Reshaping an antibody interface on a DUF6309 family protein

The surface covered by this antibody Fv combined helical segments, a glycine-rich loop and neighbouring loops bearing aromatic side chains. It belonged to a DUF6309 family protein from Nocardiopsaceae. All structures and changes in binding described here were computed, and none was measured.

Target sequence: MKTIATVTPDDVLRRFRATHPVSDEVSRRTNEYAEGILDLASRQLGGTWHRVALDREDVLATVLPWHTGEGGELVLVDPEGTTVADAVDTLSSWEGRYIESNPVCWGKLAWHAAADPSPVFLSSSAVDHPYYERLERTDALTHLDGLHRMLAWALWGRLPDGPRLEAYVAGPL

Starting antibody: VH: QVQLQESGPGLVKPSETLSLTCTVSGYSPFPETLDNWIRQPFGKGLEWMGYIDLNGKTSFNPSLKNRVTISRDTSKNQFSLKLSSVTAADTAVYYCARTGEDGYILYWGQGTTVTVSS VL: DIQMTQSPSSLSASVGDRVTITCRASQDISNYLNWYQQKPGKAPKLLIYYSSFRYSGVPSRFSGSGSGTDYTFTISSLQPEDIATYFCQQSYSDPWTFGGGTKLEIK

Predicted starting complex, target first:
């Protein structure tokens, strides 16, 4: 991981909005929720963000919070959390089962298999929020936004050897 | 499993405020959870009243705007409904409910009957 | 607001019959259409989400279809335990809105 700059919460919010266009009511709700998480991270972690560049190892080691499939049936990430690497293994082990019950989430994954990479948003420690309250790893880079992007990049071999993926990290490095 | 239970007075006088609490127990909610209130007048359809998300942001049915408040007490794993200036038309079964961001309602409380009696 | 028009309002059928219920949305809801079963004195329970996906544990005789504004719920072979009121609900846009319900009875 390579640190590029210290940035403000306003810089982060502008970059998030520029890379998350609102195209319908569903994307509006989703974006508003994610912005709430970014704001919470800003307030809890001292208002300092870092623009960084990630490599394959950084992304694969990133901690994902609890994530359950659309039908409530397939648990991709238990409440204790897991890494992107382990979540990719879980997702691959399901093969076609994931598509059968997760049309919206699969659509996001398939889109990011080919779309231009956009920045992900992380924290250097767990944020005090229900998503993170049971995490076992609290001192690793932790997902705030970009779960489907990181999974898609890992699944379709798009993670770079060197630090080239744009990301924003709340809190001290 | 997640379980939801409504509590509060079953009888409310006209013009007063209806106040209900939902207690959530069991495993943690969905990521991106919306906590909802839904009501059903006897023998009638369902009416969505509003939700609160895990960030505390609310959305309310415009037909009930200015009368509805939804709040959360995360320390007690509870969320609450206040409906002001009630009339006989507000007599219904009230459900608390939990959804993901996709808005399909996976977890329902058992419902509590509230009667507005003059 | 998106209006949901559900028909019929009531239906009487025999065990083994194919039952069909329809919902029409006042605008395109992009498959964000869900179906619920409500038995007397009970809270509703989710059967179908995203137009056509059965929730876990829901019997295969229940199915959903449709897109855009027109959606259909089907019970392929009616069973005695299927006596209930059925509701559609759109989750595309706030406020979430429900169809008027279909009361299903066995004759």

Numbering runs sequentially along each chain. Antibody residues are marked heavy or light, and unmarked residues belong to the target. In the starting model, heavy CDR-H1 and CDR-H2 lay around Tyr33 and Tyr131, light CDR-L2 covered Gly71 and Pro103, and light CDR-L3 met Asp24 through Arg29. Each mutant was built on the best design so far, the current lead, and compared with it.

The first mutant combined heavy D53E with light W96F. Heavy Asp53 in CDR-H2 rested against Tyr33, while light Trp96 in CDR-L3 only grazed Arg29. Predicted binding was far worse than for the starting design, which remained the lead. Light Phe96 settled against Arg29, but heavy Glu53 came close to Glu32, and heavy Asn55 lost its hold on Tyr33. Repulsion between the two acids may have contributed.

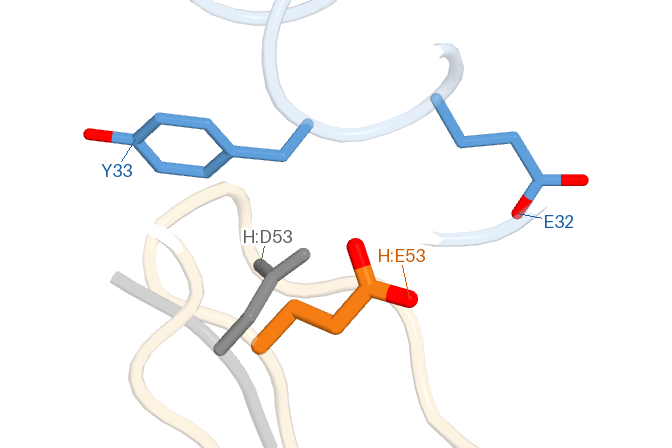
Heavy D53E is shown with target Glu32 and Tyr33, with the old side chain gray, the new one orange and target residues blue. Each close-up shows one of several predicted models, with close polar atoms joined by dashes; the description keeps to bonds found in a majority of the models.

Light Y92F removed the hydroxyl from a CDR-L3 tyrosine that touched Asp24, Glu25 and Val26 and made a backbone hydrogen bond to Arg29. In the modelled complex the mutation was affinity-neutral, and it was not kept. The phenylalanine retained only the Asp24 and Val26 contacts, suggesting that the ring mattered more than the hydroxyl.

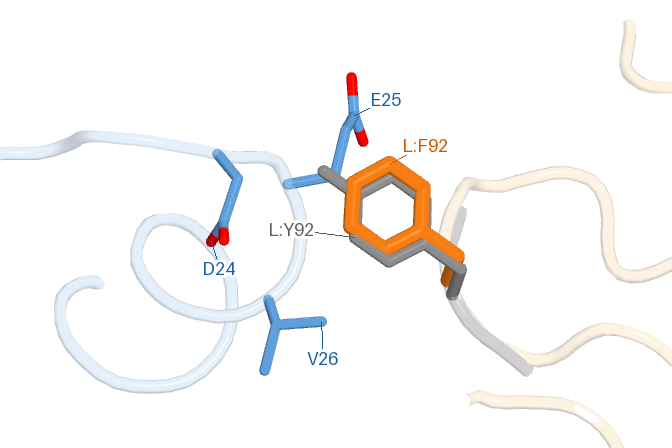
Light Y92F is shown with target Asp24, Glu25 and Val26.

Heavy L54K was paired with light F53M. Heavy Leu54 in CDR-H2 lay against His129 and Pro130, and light Phe53 in CDR-L2 covered Glu100, Ser101 and Pro103. The target was predicted to find this mutant a much looser partner, so it was discarded. The lysine touched Tyr33 instead, and the methionine reached only Pro103. Giving up either hydrophobic contact could have been costly.

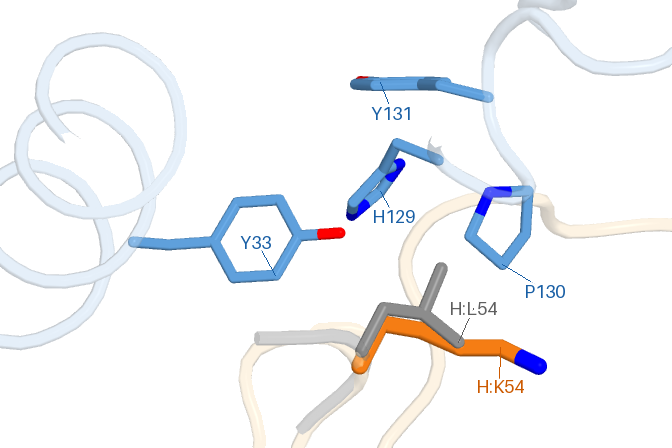
Heavy L54K is shown with target Tyr33, His129, Pro130 and Tyr131.

Heavy N55F replaced a CDR-H2 asparagine that touched Tyr33 and Gly36 and hydrogen-bonded to His129 and the Tyr33 backbone. Predicted binding was better, and the mutant became the current lead. The ring contacted Tyr33, Gly36, Ile37, Leu40 and His129. Covering this largely hydrophobic patch apparently outweighed the loss of the hydrogen bonds.

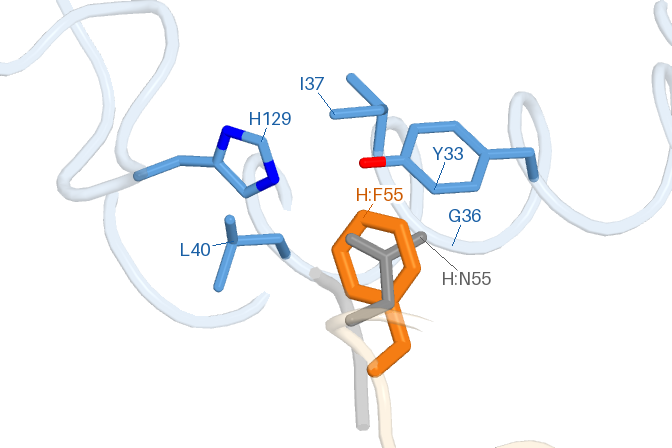
Heavy N55F is shown with target Tyr33, Gly36, Ile37, Leu40 and His129.

Light F53N/Y55S altered two CDR-L2 rings, the first lying on Glu100 and Pro103 and the second on Gly71 and Gly72. The pair was computed to reduce affinity sharply and was dropped. The asparagine merely brushed Pro103 and Val104, the serine made no lasting contact, and nearby hydrogen bonds to the Glu70 and Gly71 backbone disappeared. Small polar side chains probably could not replace broad rings over proline and glycine.

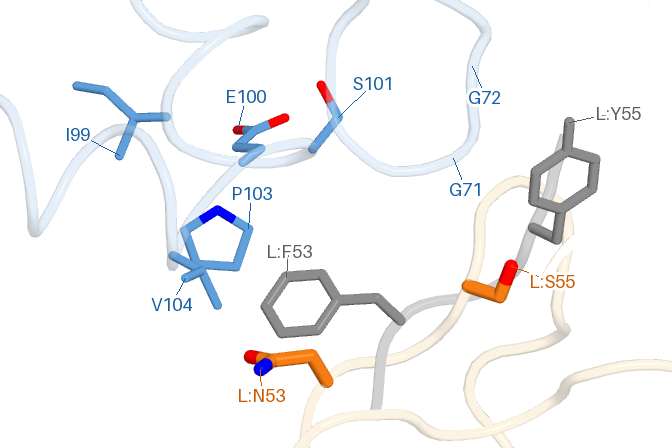
Light F53N/Y55S is shown with target residues including Gly71, Gly72, Glu100, Pro103 and Val104.

Heavy P31K/E101D changed a CDR-H1 proline touching Tyr131 and a CDR-H3 glutamate touching Glu70. The target was expected to hold this partner about as tightly as before, and the lead stood. The aspartate still met Glu70, while the lysine reached Cys105 but approached the like-charged Lys108. Gains and losses may have cancelled.

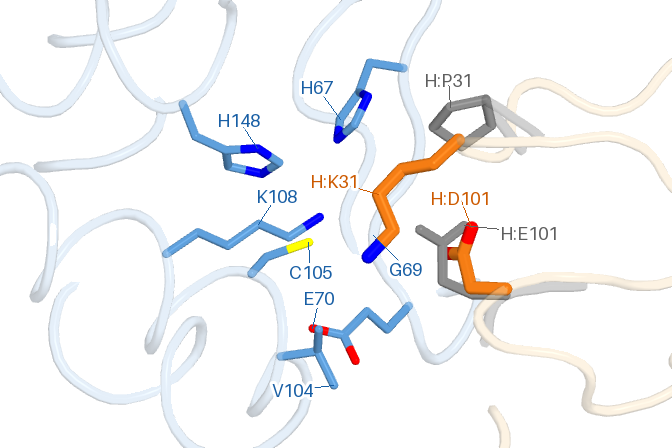
Heavy P31K/E101D is shown with target residues including Glu70, Cys105 and Lys108.

Heavy D53A was combined with light S91R. Heavy Asp53 had no persistent contact in this lead, whereas light Ser91 in CDR-L3 made a backbone hydrogen bond to Arg29. Predicted binding was worse, and neither mutation was retained. The alanine also made no lasting contact. The arginine preserved the backbone bond but placed a positive charge beside Arg29, a plausible source of the penalty.

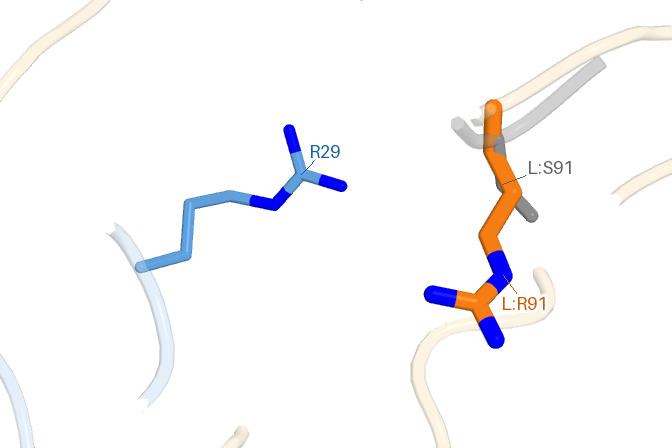
Light S91R is shown with target Arg29.

Light Y50F took the hydroxyl from a CDR-L2 tyrosine resting on Pro103 and Val104. In the modelled complex this was a strongly affinity-reducing mutation, so the tyrosine stayed. The phenylalanine touched the same two residues, and the contacts did not explain the loss.

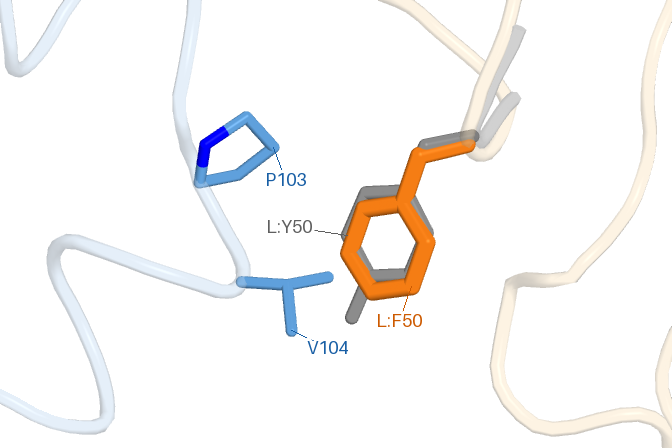
Light Y50F is shown with target Pro103 and Val104.

Heavy T33P replaced a CDR-H1 threonine that scarcely reached Tyr33. The antibody was predicted to be an essentially unchanged partner, and the mutation was set aside. The proline made no stable contact, although neighbouring heavy Glu32 gained a hydrogen bond to Tyr131. The threonine seemed to contribute little in this lead.

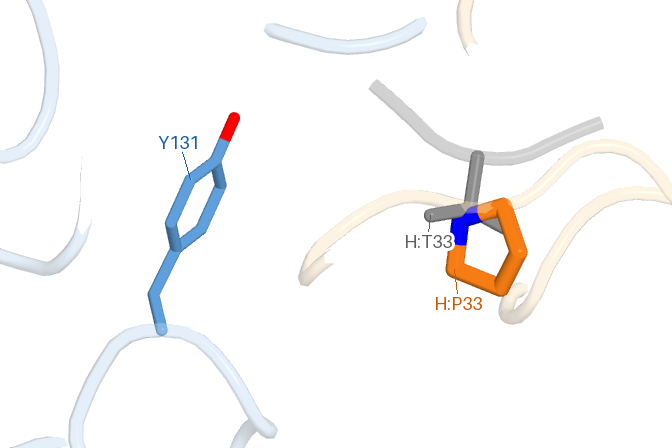
Heavy T33P is shown with target Tyr131.

Heavy F30H/E32I changed two more CDR-H1 residues, which lay against Thr68 and Tyr33, respectively. Computed binding was far worse, leaving the lead in place. The histidine touched Thr68 and Gly72, but the isoleucine only skimmed Tyr33 and Tyr131. A short, branched side chain may have suited that position poorly, though the two effects were not separated.

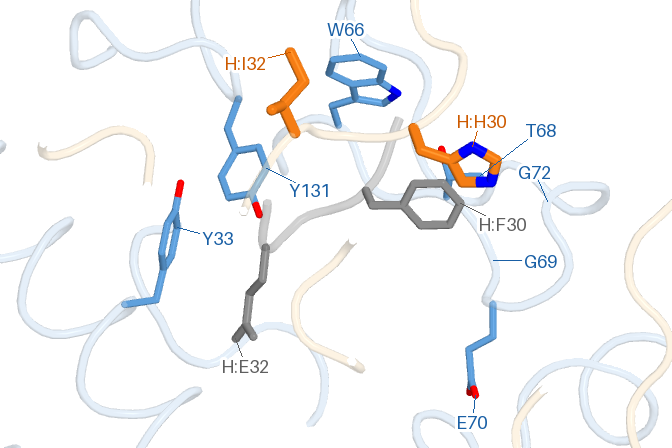
Heavy F30H/E32I is shown with target residues including Tyr33, Thr68, Gly72 and Tyr131.

Heavy P31S was joined with light Y92F. The proline touched Tyr131, while the tyrosine contacted Asp24 and Val26 and bonded to Arg29 through its backbone. Together the mutations were predicted to enhance affinity, and both entered the lead. Light Phe92 stayed on Asp24 and Val26. Heavy Ser31 made little contact itself, but heavy Glu32 gained a salt bridge to Arg29 and heavy Thr33 a backbone hydrogen bond to Tyr33. Removing the proline may have let CDR-H1 resettle. That would fit the earlier neutral result for light Y92F, although heavy P31S was never tested alone.

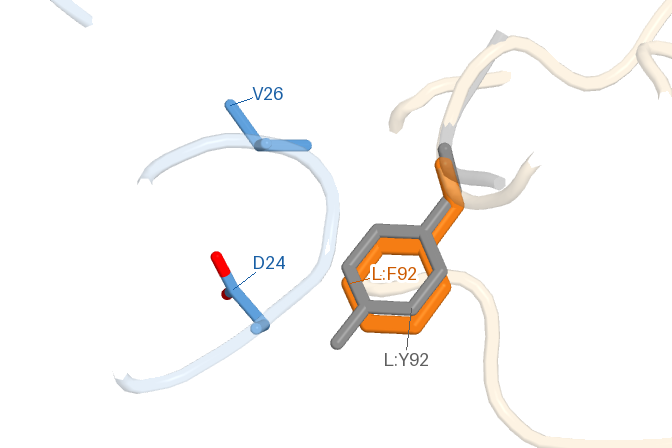
Light Y92F is shown with target Asp24 and Val26.

Heavy Y27F/D53N came next. Heavy Tyr27 in CDR-H1 touched Trp66, Glu133 and Arg134 and hydrogen-bonded to Glu133, while heavy Asp53 again lay on Tyr33. The target was predicted to find this mutant a tighter partner, and it became the current lead. The phenylalanine sat among Trp66, His129, Pro130 and Tyr131, the asparagine remained on Tyr33, and heavy Glu32 gained a hydrogen bond to Thr30. Better aromatic packing, removal of a negative charge near the target's Glu32, or both could have helped.

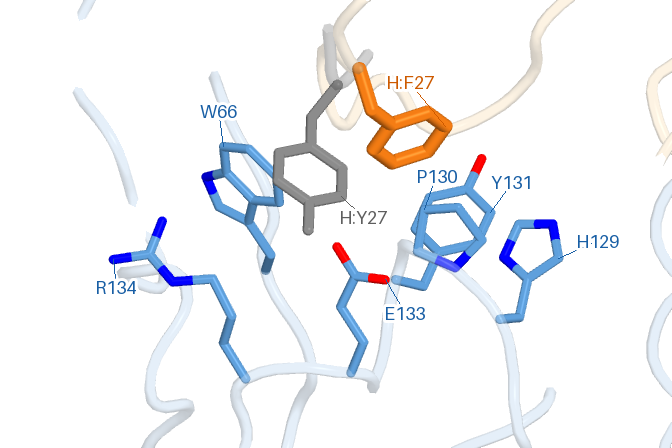
Heavy Y27F is shown with target Trp66, His129, Pro130, Tyr131, Glu133 and Arg134.

Heavy E32Q neutralized a glutamate that touched Tyr33, formed a salt bridge with Arg29 and hydrogen-bonded to Thr30. Predicted binding was equivalent, and the lead was retained. The glutamine lost Arg29 but kept Thr30 and Tyr33, suggesting that length and polarity counted for more than charge.

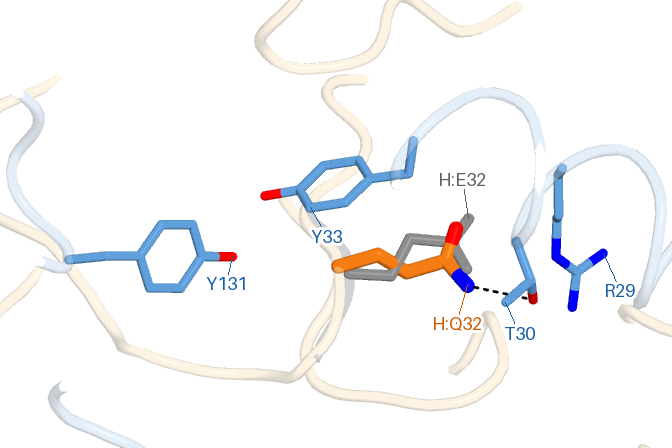
Heavy E32Q is shown with target Arg29, Thr30, Tyr33 and Tyr131.

Heavy P29I replaced a CDR-H1 proline nestled against Trp66, His67, Thr68 and Tyr131, with a main-chain hydrogen bond to Thr68. The mutation was computed to reduce affinity and was not adopted. The isoleucine touched only Thr68, and the hydrogen bond vanished. The proline probably both fitted this site and held the loop in a useful shape.

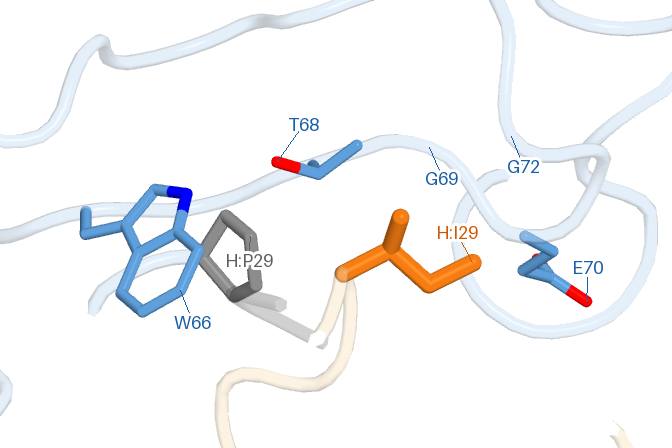
Heavy P29I is shown, with the old antibody laid onto the new pose, beside target Trp66, Thr68, Gly69, Glu70 and Gly72.

The best design therefore carried heavy Y27F/P31S/D53N/N55F and light Y92F. It was predicted to bind far better than the starting antibody, and its interface was modelled with confidence.

Final antibody: VH: QVQLQESGPGLVKPSETLSLTCTVSGFSPFSETLDNWIRQPFGKGLEWMGYINLFGKTSFNPSLKNRVTISRDTSKNQFSLKLSSVTAADTAVYYCARTGEDGYILYWGQGTTVTVSS VL: DIQMTQSPSSLSASVGDRVTITCRASQDISNYLNWYQQKPGKAPKLLIYYSSFRYSGVPSRFSGSGSGTDYTFTISSLQPEDIATYFCQQSFSDPWTFGGGTKLEIK

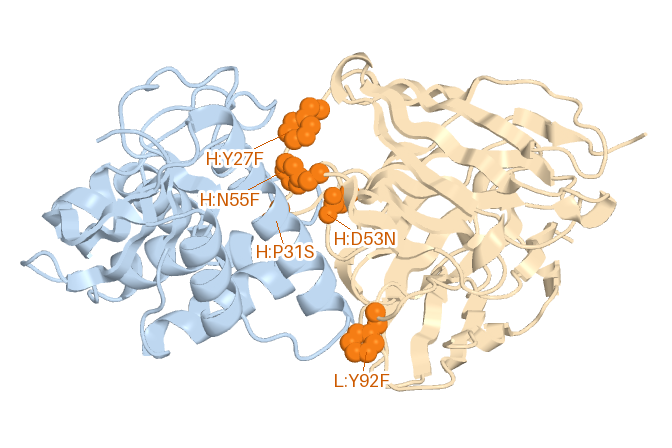
The whole final complex is shown with the target pale blue, the antibody pale orange and the side chains that differ from the start as orange spheres.

The predictions favored rings on the target's nonpolar patches. The clearest case was phenylalanine at heavy 55, against Tyr33, Gly36 and Ile37. Around Trp66 and Tyr131 they favored proline at heavy 29 and, as part of a pair, phenylalanine at heavy 27. Over Pro103, Val104 and the glycine-rich loop, they favored tyrosine specifically at light 50 and, on the evidence of paired mutations, aromatic residues at light 53 and 55. Either phenylalanine or tyrosine served at light 92.

Among polar positions, heavy 32 accepted glutamate or glutamine to reach Thr30 and Tyr33, while serine at heavy 31 and asparagine at heavy 53 belonged to favorable pairs. The predictions argued against shrinking the CDR-L2 rings or replacing heavy Pro29 with isoleucine. More tentatively, they disfavored bringing an acid close to the target's Glu32 or a positive charge close to its Arg29.